# Minibinder design against DNA polymerase III subunit delta

A cysteine on the face of a helix marked the binding site on DNA polymerase III subunit delta from Gemmiger, with leucines, an isoleucine and charged side chains around it. The starting design was a helical minibinder of 66 residues.

Target sequence: MTADMIQQLGTVTLDADTFEMVELVVSGRIEQAQKRLKTLLELQNDPIMITGALIGNYLDLYRVLQGRRSRRSLADVAKDFGYGGKWSYRLGKTEKTASRFKRHQLEQCLCILQKLDLDLKGSKLDADLLMQKALCELALAGRSSC

Starting binder sequence: SSEKLREIMKEAYKAIEDLDPDRLRKLAKEAKKKADDEEDDSKAAHEYKLAALFLEEMAKKLAKSQ

This is the structural model for those sequences.
Amino acid sequence: MTADMIQQLGTVTLDADTFEMVELVVSGRIEQAQKRLKTLLELQNDPIMITGALIGNYLDLYRVLQGRRSRRSLADVAKDFGYGGKWSYRLGKTEKTASRFKRHQLEQCLCILQKLDLDLKGSKLDADLLMQKALCELALAGRSSC
Amino acid sequence: SSEKLREIMKEAYKAIEDLDPDRLRKLAKEAKKKADDEEDDSKAAHEYKLAALFLEEMAKKLAKSQ
Repeated sequence: MTADMIQQLGTVTLDADTFEMVELVVSGRIEQAQKRLKTLLELQNDPIMITGALIGNYLDLYRVLQGRRSRRSLADVAKDFGYGGKWSYRLGKTEKTASRFKRHQLEQCLCILQKLDLDLKGSKLDADLLMQKALCELALAGRSSC
Repeated sequence: SSEKLREIMKEAYKAIEDLDPDRLRKLAKEAKKKADDEEDDSKAAHEYKLAALFLEEMAKKLAKSQ
């Protein structure tokens, strides 16, 4: 198994784990989402990789939402953004959740995660607390009417 | 000390879920007090200070959204 294939499998696995956390955040179950985060940190110990997976989850949501607004199929979205052969599973899981967002909410979420990524790379602050803060910010962004 | 911080943050998550900015402000004050109780420049003192700033920020955001 090549190093590239191993990396792809690791990314898919972590993306699924973080998507469960995103589902909890979107449903307003912040304490449960934070417990899931703690488990991931204790098992994975790489906050930057967890953040990357969260960014991937929210990009999937954003792309699916934009595709629906433009009346593009999931297949079209997958082709437009270069998803691999498992696109139907990955994008299919996100479709219901994506419909709960307005575009600006997802843009805010992506900004929150980009700031988190920068802070984790450039800060000596406690990564655990920074990630806990970000999950709360994601929850508030998803509840914004604006 | 990490147990106390965990308890503060757990209550903060509930306050956010309940849309209660006043409870967040109370928790921020508690975190500030815990920071003052710790040794200067210790890891624990910095964690409590950061938590206090976080909780005040969330309280402000929550209050503005109402």

However believable they seem, the structures and binding effects described here were all computed, and none was measured.

The binder met the target through helices 1 and 3. On helix 1, Tyr13 and Ile16 rested against target Ile30 and Cys136. Helix 3 ran from target Leu125 and Asp126, in a loop, along the target helix bearing Leu129, Lys133, Cys136, Glu137 and Leu140. A script chose the mutations, and each mutant was made from and compared with the current lead, meaning the best design up to that point.

## Helix 3 along the target helix

The binder mutation K43N was predicted to diminish binding. Lys43, at the beginning of helix 3, had no consistent partner on the target, yet with asparagine there the binder could not be placed with confidence. The contacts did not explain the result, and lysine stayed.

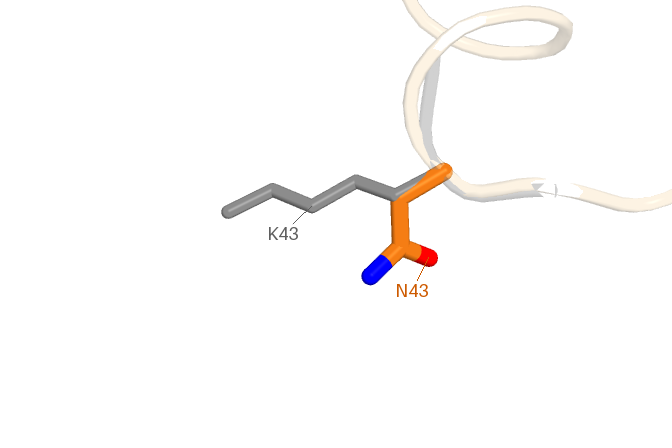
K43N is overlaid on the earlier design's pose, with the old side chain gray and the new one orange; target residues, blue in close-ups, are too distant to appear here. Here and below, any dashes link polar atoms that lie close in one sampled model; the text follows the consensus of the predictions, so the two can differ.

F54Q was computed to be unfavorable. Binder Phe54, midway along helix 3, had lain against target Lys133 and Cys136, and the glutamine mutant had no dependable binding mode. An aromatic ring suits a cysteine and the hydrocarbon stem of a lysine, so a polar amide was probably a poor cover for this patch.

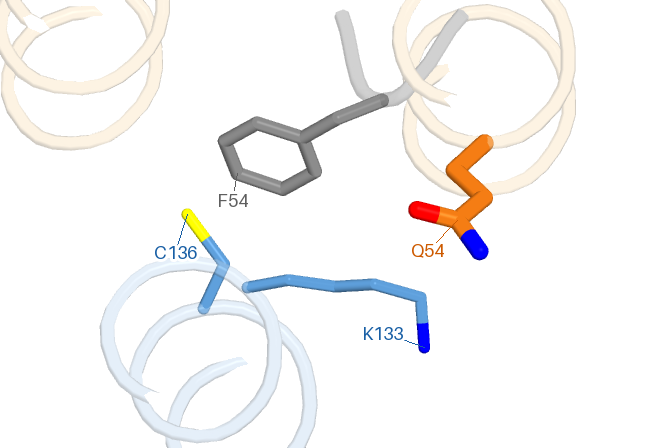
F54Q is shown with target Lys133 and Cys136.

The predicted effect of E57S was probably negative. Binder Glu57 had formed a salt bridge with target Lys133 while sitting near the like charge of target Glu137. Serine removed both attraction and repulsion, and the binder's placement became uncertain. The salt bridge may have mattered more at this stage. The starting design remained the current lead.

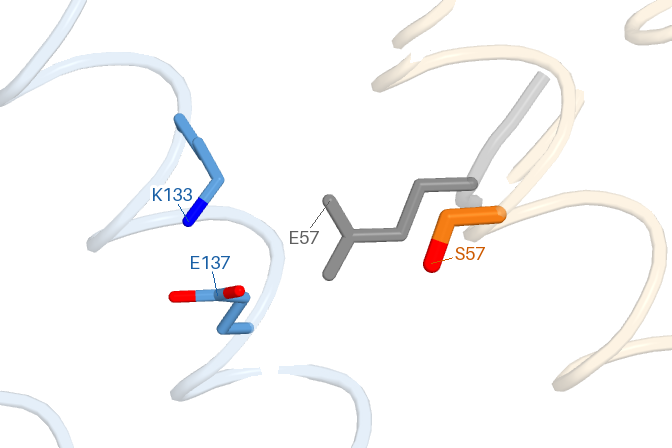
E57S appears beside target Lys133 and Glu137.

With M58A, predicted affinity rose. Binder Met58 had pressed against target Glu137 and Leu140, whereas alanine only grazed Leu140. Elsewhere, binder Leu5 gained contact with target Leu129, and binder Met9 and Tyr13 settled against target Gln132. Binder Leu50 left target Leu125 and Leu129, and binder Glu57 lost its salt bridge to target Lys133. Removing bulk from helix 3 apparently let the binder shift toward closer packing by helix 1. This mutant became the current lead.

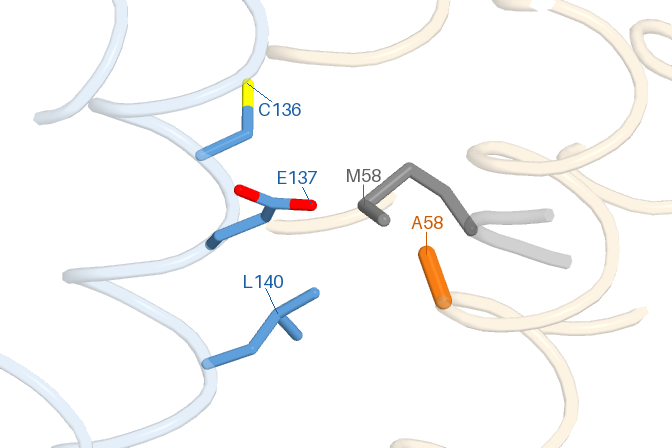
M58A is drawn with target Cys136, Glu137 and Leu140.

## Helix 1 and the C-terminal end of helix 3

M9A was predicted to diminish binding greatly. In the current lead, Met9 on helix 1 reached target Leu129 and Gln132. With alanine, no reliable arrangement of the complex emerged. Methionine is long and flexible enough to fit against a leucine and the stem of a glutamine, and a methyl group probably left that space empty.

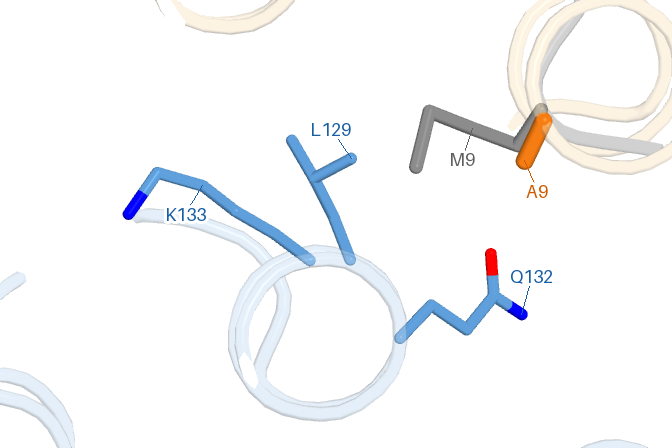
M9A is superimposed on the earlier design's pose, near target Leu129, Gln132 and Lys133.

L62K was far inferior by the score. Binder Leu62, near the end of helix 3, had made only glancing contact with target Leu140 and Arg143, and the lysine mutant could not be positioned convincingly. A positive charge may have been unwelcome beside a leucine and an arginine, although such light contacts hardly accounted for the size of the effect.

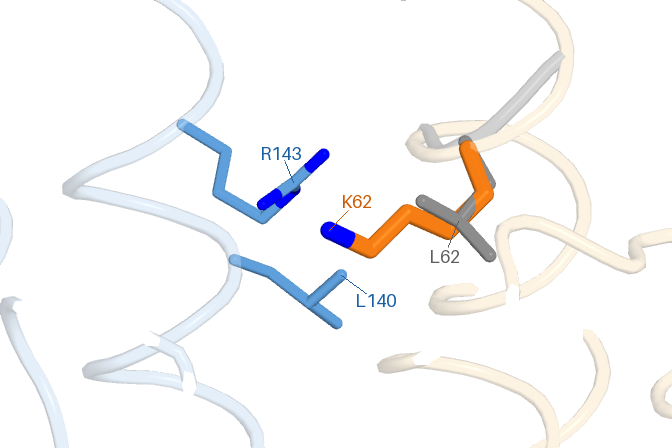
L62K is laid over the earlier design's pose, with target Leu140 and Arg143.

Predicted affinity fell with Y13L. Tyr13 on binder helix 1 had contacted target Ile30, Gln34, Gln132 and Cys136, with a hydrogen bond to Gln132. Leucine kept Ile30, Gln34 and Cys136 and added target Leu135, but no longer engaged Gln132. Binder Glu17 also lost its hydrogen bond to the backbone of target Ile30, and binder Glu47 came away from target Leu125. This partly polar surface seemed to prefer a side chain that could both pack and hydrogen bond. The current lead still carried M58A alone.

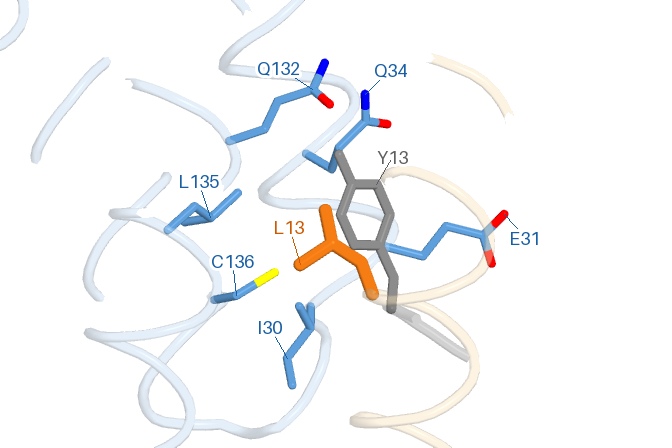
Y13L is shown among target Ile30, Glu31, Gln34, Gln132, Leu135 and Cys136.

## From the Asp126 loop to Cys136

E47D had a strongly negative predicted effect. Binder Glu47, early in helix 3, had leaned on target Leu125 and Leu129 and hydrogen bonded to the backbone of target Asp126, despite that residue's like charge. The aspartate mutant had no well-defined placement. Being a carbon shorter, aspartate may have kept the repulsion while losing the reach to hold its charge in a tolerable position.

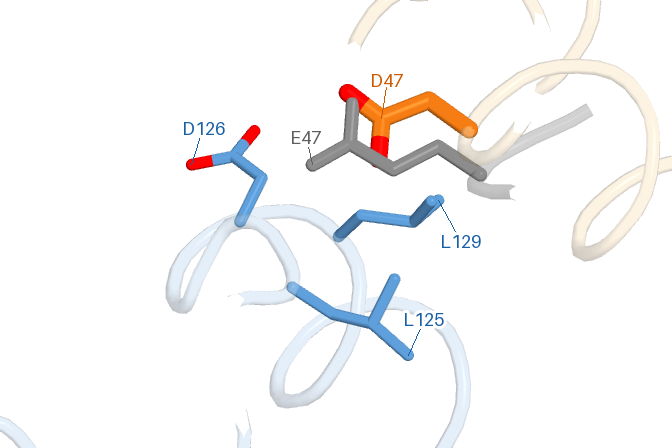
E47D appears with target Leu125, Asp126 and Leu129.

L50E was predicted to boost binding substantially. In the current lead, Leu50 on helix 3 touched only target Lys133. Glutamate kept that contact, added a salt bridge to the same lysine, and lay against target Leu125 and Leu129. Its methylene groups probably suited the leucines while its carboxylate complemented the lysine, which had lost binder Glu57 as a partner after M58A. Binder Tyr13 gave up its packing against target Gln132. L50E was carried forward with M58A.

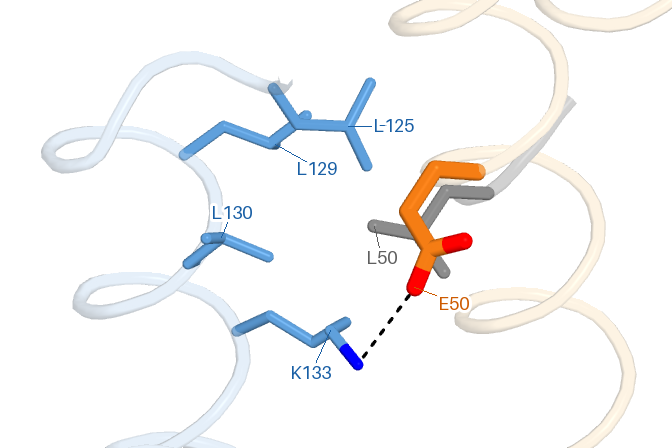
L50E is drawn beside target Leu125, Leu129, Leu130 and Lys133.

E47P was computed to be highly unfavorable. Binder Glu47 now rested on target Leu125, Asp126 and Leu129 and still bonded to the Asp126 backbone. With proline, the modelled complex became unreliable. The proline side chain cannot make that hydrogen bond, and it may also have distorted helix 3.

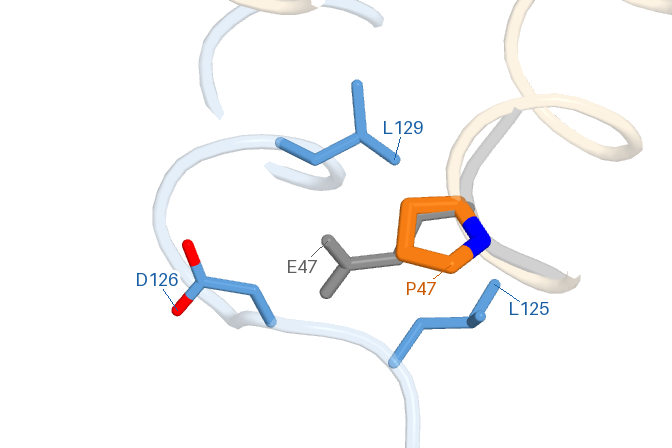
E47P is overlaid on the earlier design's pose, next to target Leu125, Asp126 and Leu129.

After F54V, predicted affinity fell sharply. The ring of binder Phe54 had spanned target Lys133, Cys136 and Glu137, but valine reached only Lys133. Binder Met9 also lost target Leu129. New contacts on helix 1 did not compensate: binder Tyr13 met target Leu135 and hydrogen bonded to the backbone of target Gln132, and binder Lys14 touched target Glu31. Valine was probably too short to cover the cysteine, suggesting that hydrophobic character alone was insufficient.

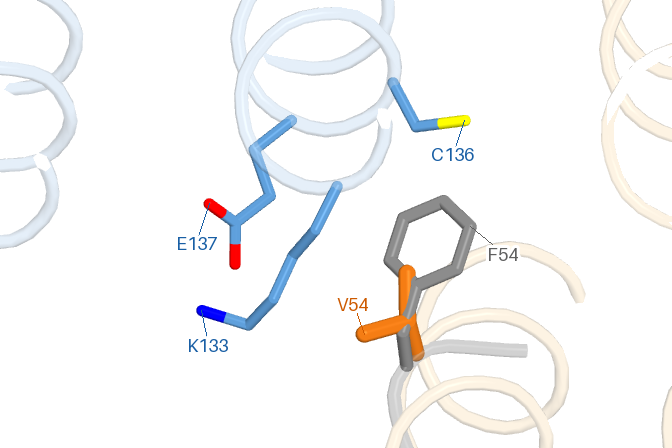
F54V is shown against target Lys133, Cys136 and Glu137.

The F54Y mutant was greatly inferior by the score. Tyrosine added only a hydroxyl to the ring that had covered target Lys133, Cys136 and Glu137, yet the binder no longer took up a credible position. The hydroxyl may have lacked room or been buried without a partner. Together with glutamine and valine, this pointed to a need for a large, wholly nonpolar side chain, and Phe54 stayed.

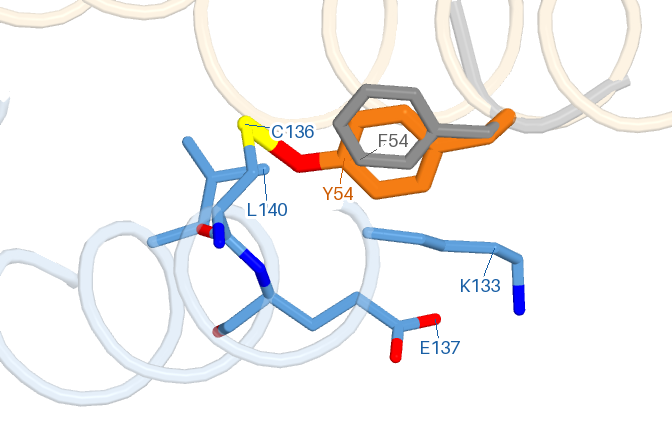
F54Y appears among target Lys133, Cys136, Glu137 and Leu140.

For E47N, the predicted effect was positive. Like glutamate, asparagine contacted target Leu125, Asp126 and Leu129 and hydrogen bonded to the Asp126 backbone, but it brought no negative charge. Relief of that repulsion was the likely benefit, particularly since the similarly sized but charged aspartate had fared so poorly, albeit before L50E. Binder Tyr13 lost contact with target Gln34. E47N joined L50E and M58A in the current lead.

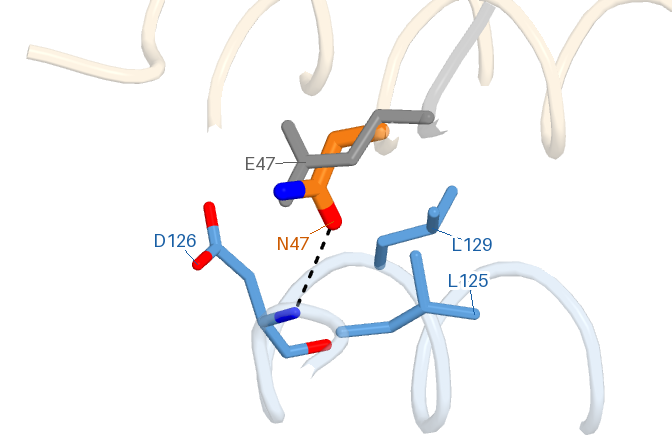
E47N is drawn with target Leu125, Asp126 and Leu129.

A51L was predicted to diminish binding severely. Binder Ala51 on helix 3 had just brushed target Leu129. Leucine made fuller contact with it, while binder Met9 left Leu129 and met target Cys136. The larger side chain seemed to crowd out the methionine, so a local gain in packing may have spoiled the wider fit. Alanine was retained.

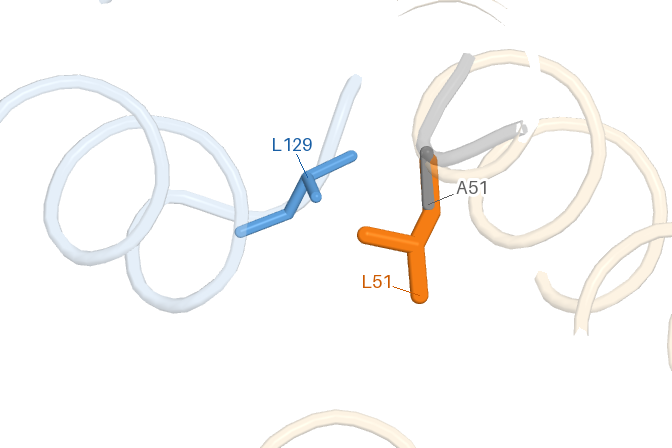
A51L is shown beside target Leu129.

## The ends of helix 3 and the Asp126 loop

A59G left predicted affinity essentially unchanged. Neither alanine nor glycine at this position late in helix 3 had a lasting target contact. Elsewhere, binder Tyr13 regained target Gln34, binder Glu17 made a backbone hydrogen bond with target Arg143, and binder Glu3 approached the like charge of target Glu42. These shifts brought no net advantage, and the mutation was not kept.

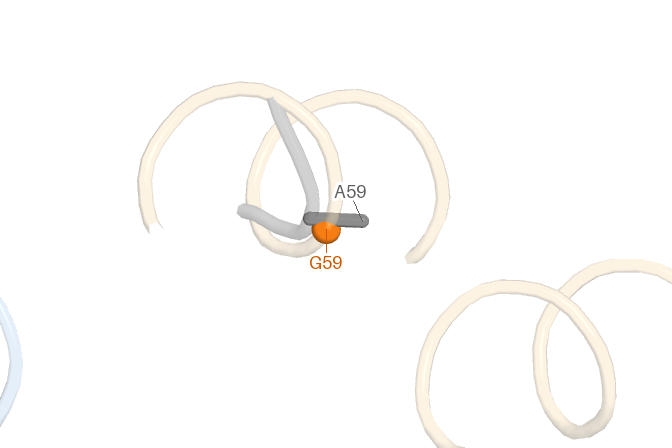
A59G appears with no target residue near enough to be drawn.

S42P was computed to be roughly neutral. Binder Ser42 sat in the loop before helix 3 without engaging the target consistently, and proline did likewise. Binder His46 gained contact with target Leu125, to no evident benefit. The loop presumably accommodated proline's restricted backbone. The current lead kept serine.

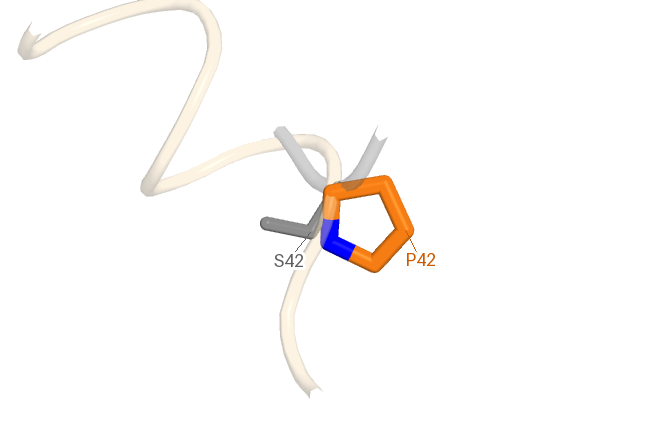
S42P is shown without target residues, none being close by.

With N47R, the predicted effect was large and negative. Binder Asn47 had fitted against target Leu125, Asp126 and Leu129 and bonded to the loop backbone, whereas the arginine mutant found no trustworthy binding mode. Although a positive charge might seem a good match for Asp126, arginine was probably too bulky to preserve that close fit. Asparagine stayed.

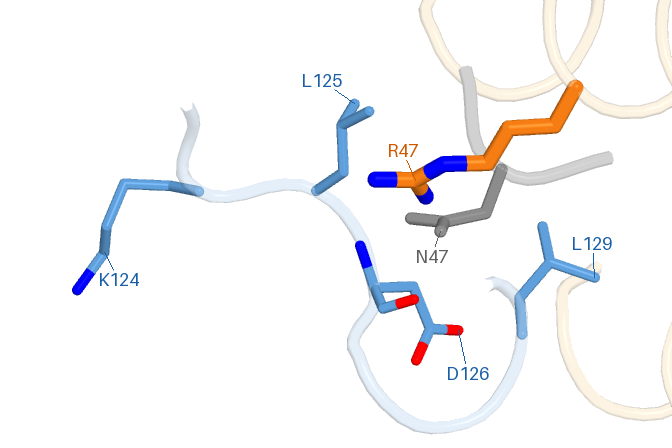
N47R is drawn near target Lys124, Leu125, Asp126 and Leu129.

## The whole interface

The best design overall carried E47N, L50E and M58A, and its predicted affinity was far above that of the starting design.

Final binder sequence: SSEKLREIMKEAYKAIEDLDPDRLRKLAKEAKKKADDEEDDSKAAHNYKEAALFLEEAAKKLAKSQ

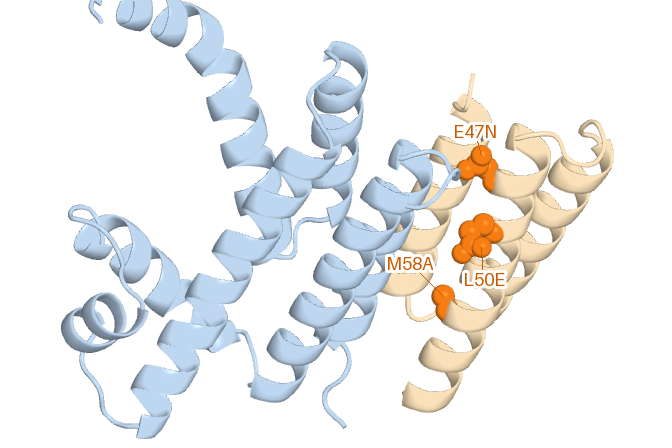
The whole final complex is shown with the target pale blue, the binder pale orange and the side chains that differ from the start as orange spheres.

Its interface was modelled with confidence. From binder helix 1, Leu5 and Met9 met target Leu129, with Met9 extending to Gln132 and Lys133. Binder Tyr13 lay against target Ile30, Glu31 and Ala139, and binder Ile16 against target Cys136 and Leu140. From helix 3, Asn47 held the target loop, Glu50 paired with target Lys133, Phe54 covered target Cys136, and Leu62 touched target Leu140. Further salt bridges joined binder Arg6, Lys14 and Lys43 to target Asp128, Glu31 and Asp126, respectively.

For this target, the predictions favored nonpolar packing along the Cys136 helix, with well-fitted polar groups toward the Asp126 loop. In the binder, that meant phenylalanine at position 54, a long nonpolar side chain at 9, tyrosine over leucine at 13, and leucine over lysine at 62. They also favored a compact neutral amide at 47 to bond to the loop backbone, glutamate at 50 to pair with target Lys133, and small side chains at 51 and 58. They argued against shrinking positions 9 or 54, adding polarity at 54, adding bulk at 51 or 58, and placing a charge or a proline at 47.